The target is a DUF3168 domain-containing protein from Hyphomicrobiales.

Target sequence: MDPAVELLQKVVAAMKADAGVAAFVGAKVYDRPPHKNSVPDVPSPYISLGPHDTITDELADCLDNVTVTFQIDVWSWGENLAYSRTEAGNIASAVRKALHRKPVDLTSGRNAELVHQGTRFLRDPDGTNHAAITFECMIDVTR

Starting minibinder: EPRTLNDAMRALKKLLKELKAEDPSLKLLKHEFVRVGDDVIVNAIVKLKDGIKSIIIILTPEEIRIIIHN

This is the structural model for those sequences.
């Protein structure tokens, strides 16, 4: 399996299993959220995967290293456009606590540890609060 | 702030790049990362033209130290 794909599957599972995250979103952690009529059909709040990038670095003939950078998206809104960012912020904090400096056991690589890079807060035109949480994971694929 | 395995991997990569620039025949025979509290230790063994060398990288929150033995 591709190391980035395996990593992201296990990141989703880790968030679902974390009590701190589940207290906010329950089981609503998705690679891609359920859709109805071509739009997400999930009640607030929920978490989905955002974009990811993979960079391969080959060193000293024996060290294959893959650097995965990925985003986790927190979505939160209330009954009106004035709903504050507080819930999104608290969920982003719970995600960081659940994942930051945690090892990930991969079959496709070794030495995977999730490192939080930053969290960016955005507000969509429809009033949705969005926290974009970025992680980095360097994976050792050396045989 | 505690060291991460990403920090250790970066340090190892930087050292290997420097060694390969001096000796393109460089081979990495073995490496491991060991977490000790807030520190990470890299143990590596490399093969160069002039023999096999043992490498220890000690990453603490304050500094990075590199020790190379024949």
């Amino acid at each position: 399996m591709d190391p980035a794909v395996e990593l992201l599957q296990k990141v989703v599972a880790a968030m679902k299993a974390d009590a701190g995250v589940a207290a906010f979103v329950g089981a609503k952690v998705y690679d891609r959220p359920p859709h109805k009529n071509s739009v997400p059909d999930v009640p607030s709040p929920y978490i989905s995967l955002g974009p990811h990038d993979t960079i391969t670095d080959e060193l000293a003939d024996c060290l294959d290293n893959v650097t995965v950078t990925f985003q986790i998206d927190v979505w939160s809104w209330g009954e009106n456009l004035a709903y504050s960012r507080t819930e999104a912020g608290n969920i982003a904090s719970a995600v960081r606590k659940a994942l930051h400096r945690k090892p990930v056991d991969l079959t496709s690589g070794r030495n995977a540890e999730l490192v939080h890079q930053g969290t960016r807060f955005l507000r969509d035109p429809d009033g949705t609060n969005h926290a974009a949480i970025t992680f980095e994971c360097m994976i050792d694929v050396t045989r | 702030e505690p060291r991460t395995l990403n920090d250790a991997m970066r340090a190892l990569k930087k050292l290997l790049k420097e060694l390969k620039a001096e000796d393109p025949s460089l081979k990495l025979l073995k490496h491991e990362f060991v977490r000790v509290g807030d520190d990470v230790i890299v143990n590596a063994i490399v093969k160069l033209k002039d023999g096999i060398k043992s490498i220890i990288i000690i990453l603490t929150p304050e500094e990075i130290r590199i020790i190379i033995h024949n």

All structures and binding outcomes here are computed predictions, with nothing measured at the bench.

## Variant 1: R10K/L26P

R10K/L26P is predicted to bind more weakly than the starting design, which remains the current lead. On the binder's first helix, K10 keeps the arginine's salt bridge to target E136 and its packing against target M138. Loop position 26 has no lasting target contact as either leucine or proline. Binder M9 does lose its contact with target D140, but the contacts explain little here, and neither mutation can be blamed alone.

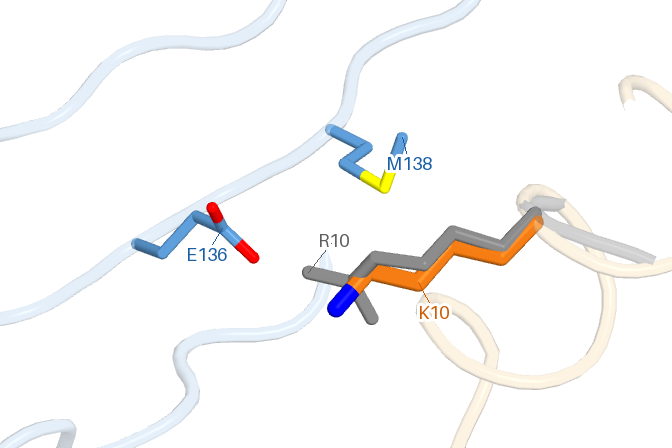
R10K beside target E136 and M138, with the old side chain in gray, the new one in orange and target residues in blue. The close-ups each come from a single predicted structure, whose polar contacts are dashed; a bond that most other predictions lack is treated as absent in the text.

## Variant 2: R35M

R35M is expected to reduce affinity. R35, on the binder's first strand, forms a salt bridge with target E113, whereas the uncharged methionine only grazes target R110. The binder's N-terminal contacts also rearrange: P2 leaves target R101, T4 leaves target V115, and L5 trades target N111 for R110 and A112. The charge pair may therefore help hold this end of the binder in position.

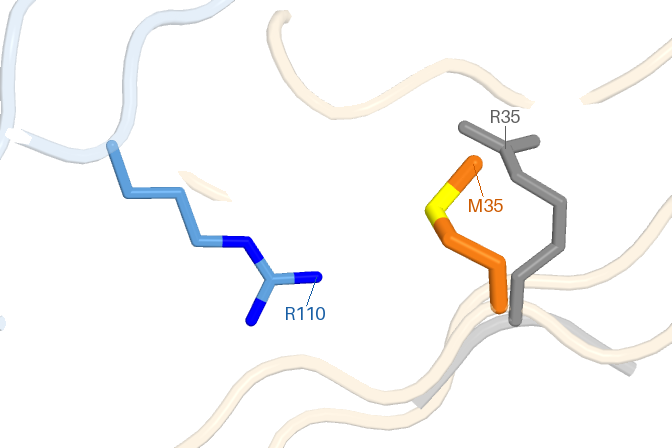
R35M near target R110, with the old binder superimposed on the new pose.

## Variant 3: R10H

With R10H, the design comes out far behind in the prediction. Histidine still rests against target M138, but the salt bridge to target E136 is gone. Being shorter than arginine and mostly neutral at physiological pH, it is a poor partner for that glutamate, which probably accounts for the drop.

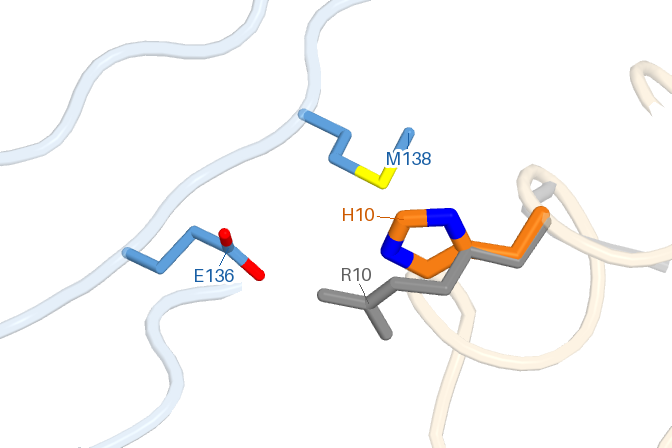
R10H with target E136 and M138.

## Variant 4: L15V

L15V leaves predicted affinity about where it was and is not kept. Neither side chain at this first-helix position makes a consistent contact with the target. Nearby, binder L12 and K13 pick up target L63 and binder K20 hydrogen-bonds to the backbone of target A60, while binder M9 loses target N65. These shifts appear to have little net effect.

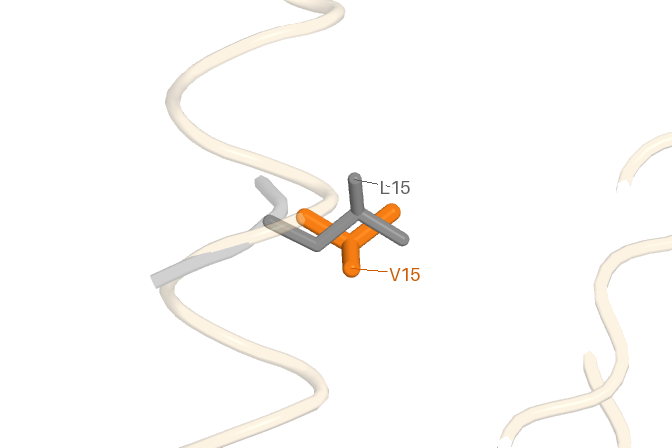
L15V, with no target residue near enough to be shown.

## Variant 5: K20F

K20F comes out roughly level with the current lead in the prediction, so lysine stays. This helix position gives up a salt bridge with target D61 and instead lays an aromatic ring against target A60. Either the new packing makes up for the loss, or the bridge contributes little, as is common for charge pairs exposed to water.

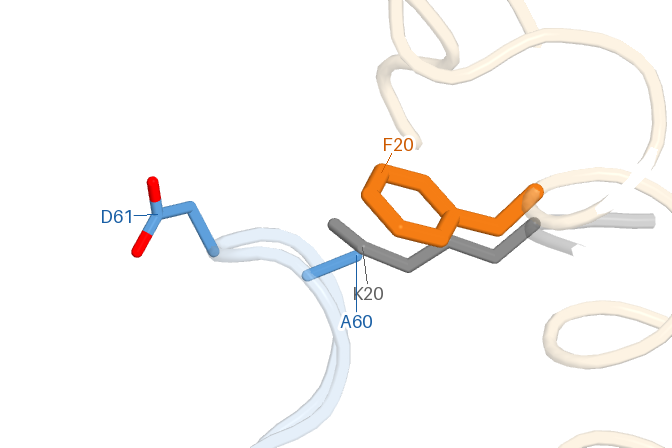
K20F next to target A60 and D61.

## Variant 6: N6R

N6R is predicted to bind much more weakly. From the first helix, N6 hydrogen-bonds to the backbone of target E136 and M138, as well as to the E136 side chain. Arginine retains the packing on target V115 and M138 but loses those backbone bonds. It does form a salt bridge with target E136, yet binder R10 loses its own bridge to that residue. The compact amide seems to fit the target's strand in a way that a long, charged side chain cannot.

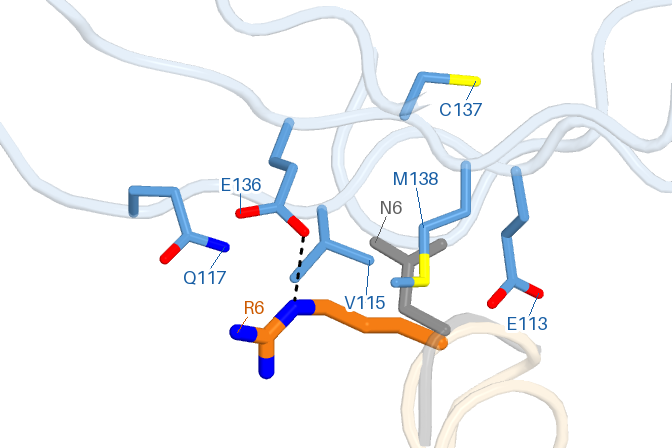
N6R among target E113, V115, Q117, E136, C137 and M138.

## Variant 7: K27Q

The prediction is essentially unchanged by K27Q, and the mutation is not adopted. K27, on the binder's first strand, only brushes target C62, and glutamine finds no regular partner. There is apparently little interaction here to lose.

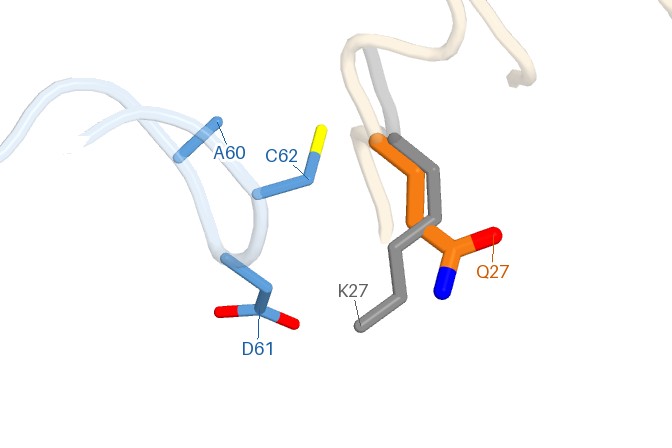
K27Q near target A60, D61 and C62.

## Variant 8: H31N

H31N falls behind the current lead in the prediction. On the first strand, H31 hydrogen-bonds to target D140 and sits against target T142. Asparagine makes only glancing contact with target L63 and D140, and binder M9 also loses D140. Although asparagine can form hydrogen bonds, it may be too short to make this one.

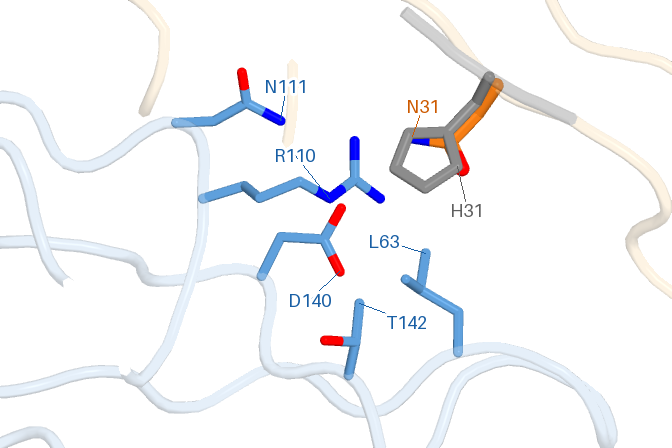
H31N with target L63, R110, N111, D140 and T142.

## Variant 9: K20S/K27W

K20S/K27W is expected to bind about as well as the current lead, which stays in place. Serine drops the salt bridge to target D61 and scarcely reaches target A60, while the tryptophan just skims target D61 and C62. Binder K13 also loses its hydrogen bond to target N65. Together with K20F, this suggests that the bridge from position 20 is dispensable.

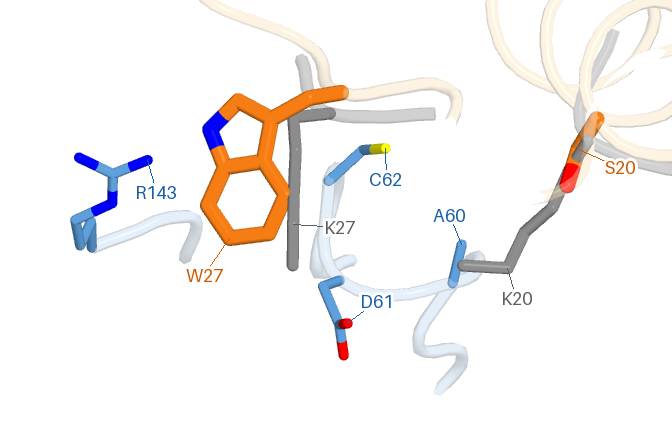
K27W and K20S alongside target A60, D61, C62 and R143.

## Variant 10: M9I/L16V

Weaker binding is predicted for M9I/L16V. Binder M9 spans target N65, M138 and D140, whereas isoleucine reaches only M138. Two helical turns along, position 16 switches from target L63 to L59. Both replacements are beta-branched, with less reach and a lower preference for helices than the originals. Either could be responsible, and this variant does not separate them.

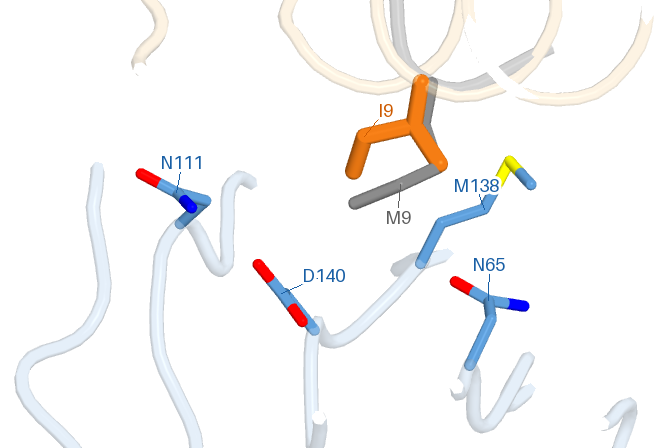
M9I with target N65, N111, M138 and D140.

## Variant 11: M9R/L28M

M9R/L28M is expected to lower affinity. R9 gains a salt bridge to target D140 and hydrogen bonds to the backbone of target N111 and M138. On the strand, however, M28 keeps target L63 but loses C62, and binder K13 stops packing against target D57. The lost packing, or the cost of stripping water from arginine, may outweigh the new polar contacts.

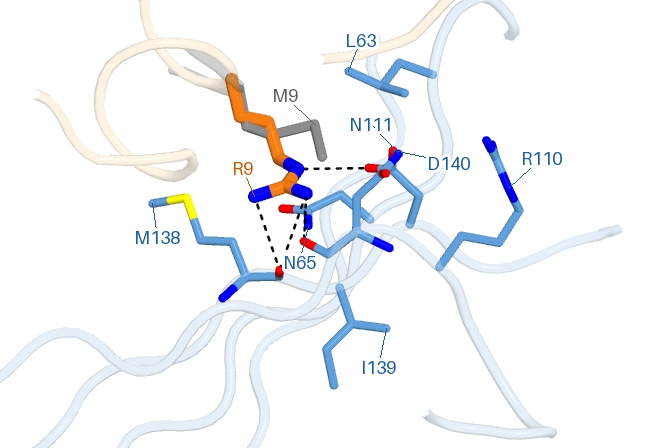
M9R surrounded by target L63, N65, R110, N111, M138, I139 and D140.

## Variant 12: K27I

K27I makes no appreciable difference to predicted binding and is left out. The lysine's faint contact with target C62 disappears, and isoleucine adds none of its own. Polar, aromatic and aliphatic replacements have now all been tolerated, as would be expected for a position at the margin of the interface.

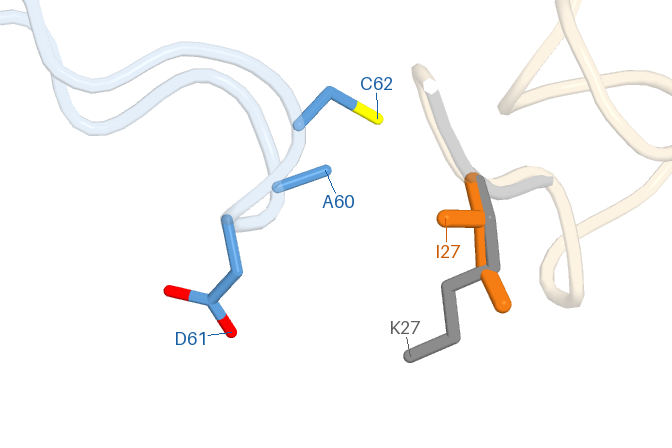
K27I beside target A60, D61 and C62.

## Variant 13: R35D

R35D is expected to reduce affinity sharply. Reversing the charge replaces the salt bridge to target E113 with one to target R110, and binder P2, T4 and L5 lose the same contacts as with R35M. The new bridge evidently does not compensate. Both substitutions point to a preference for a positive side chain that can reach target E113.

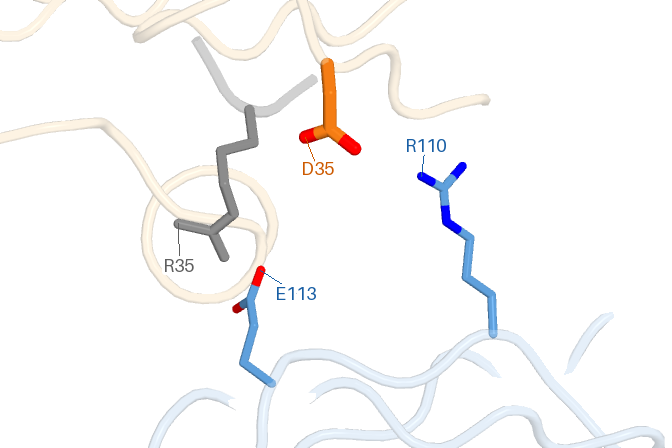
R35D with target R110 and E113.

## Variant 14: L5E/K13W

L5E/K13W lands far behind in the prediction. In the current lead, L5 lies against target N111 and E113, with a backbone hydrogen bond to the latter. Binder K13 pairs with target D57, hydrogen-bonds to target N65 and touches target M138. The variant cannot be placed reliably on the target, so its contacts are unknown. Glutamate could be repelled by target E113, and bulky tryptophan cannot supply the lysine's charge, but neither effect is isolated.

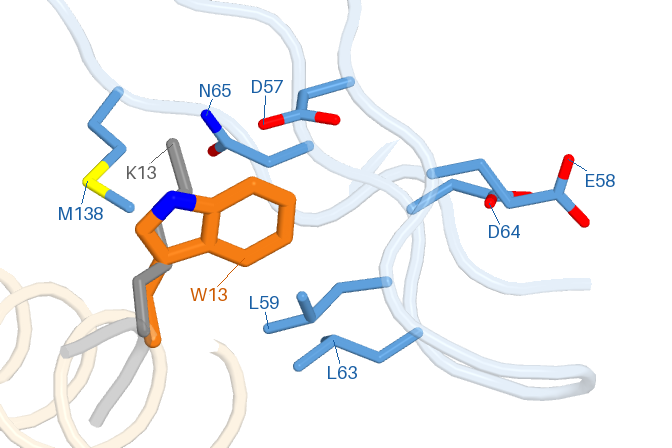
K13W with target D57, E58, L59, L63, D64, N65 and M138.

## Variant 15: K17R/F33I

K17R/F33I is predicted to bind more tightly and becomes the current lead, with both mutations carried forward. On the helix, R17 keeps the lysine's contact with target L59 and adds a salt bridge to target D57. On the strand, I33 meets target N111 as phenylalanine did. Arginine's longer reach toward the aspartate is a plausible explanation, although a contribution from F33I cannot be excluded.

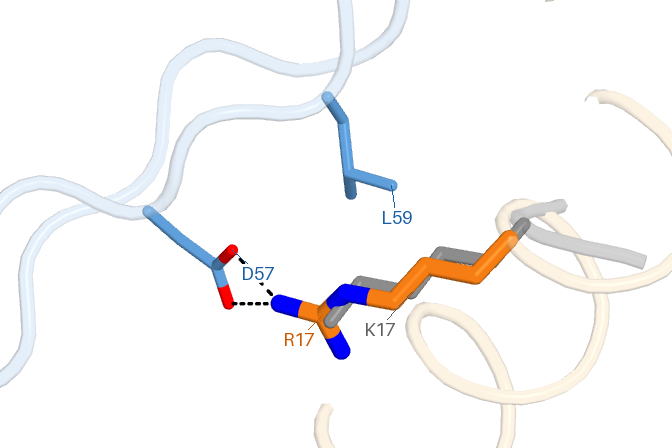
K17R next to target D57 and L59.

## Variant 16: L12R

Added to K17R/F33I, L12R is expected to enhance affinity and is kept. L12 has no persistent target contact in that lead, but arginine extends from the helix to lie against target L63 and form a salt bridge with target D140. Its aliphatic stem and charged tip seem well matched to this mixed surface.

Neighboring contacts adjust too. Binder M9 moves from target D140 to N111 and binder N6 gains a hydrogen bond to target E136, while binder K13 and L16 lose packing on target N65 and L59, respectively.

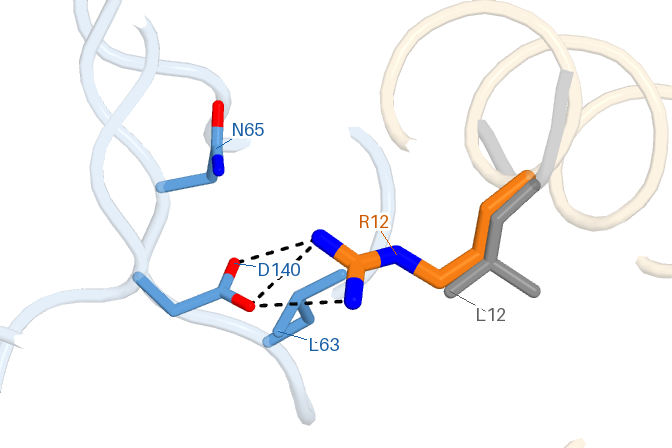
L12R with target L63, N65 and D140.

## What the predictions favor

The best design overall is L12R/K17R/F33I. It comes out far ahead of the starting design in the prediction, and its interface is modelled with confidence.

Final sequence: EPRTLNDAMRARKKLLRELKAEDPSLKLLKHEIVRVGDDVIVNAIVKLKDGIKSIIIILTPEEIRIIIHN

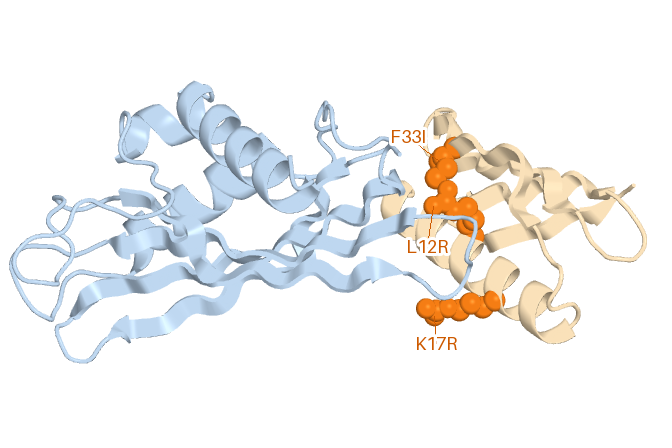
The whole final complex, with the target in pale blue, the binder in pale orange and the side chains that differ from the start as orange spheres.

The predictions favor a binder that meets this target's acidic strand residues with long, positive side chains. Binder R10 pairs with target E136, R12 with target D140, R17 with target D57 and R35 with target E113. Single mutations support the arginines at 10, 12 and 35, while R17 appears only together with I33. Placement matters, since variants with arginine at 6 or 9 also form salt bridges yet are predicted to bind more weakly.

At binder position 6, the preference is for asparagine, whose small amide bonds to the target backbone. Hydrophobic side chains supply packing around these polar contacts: L5 on target N111 and E113, M9 on target N111 and M138, and L28 on target C62 and L63. These look worth keeping, as does K13 against target D57, although the evidence for all four comes from double mutants. Histidine is favored over asparagine at 31 in the starting design, and ends up against target L63.

Binder positions 15, 20 and 27 tolerate the replacements tried, with no predicted gain. The predictions argue against removing the positive charge at 10 or 35, putting a long side chain at 6, and combining an acid at 5 with a bulky aromatic at 13.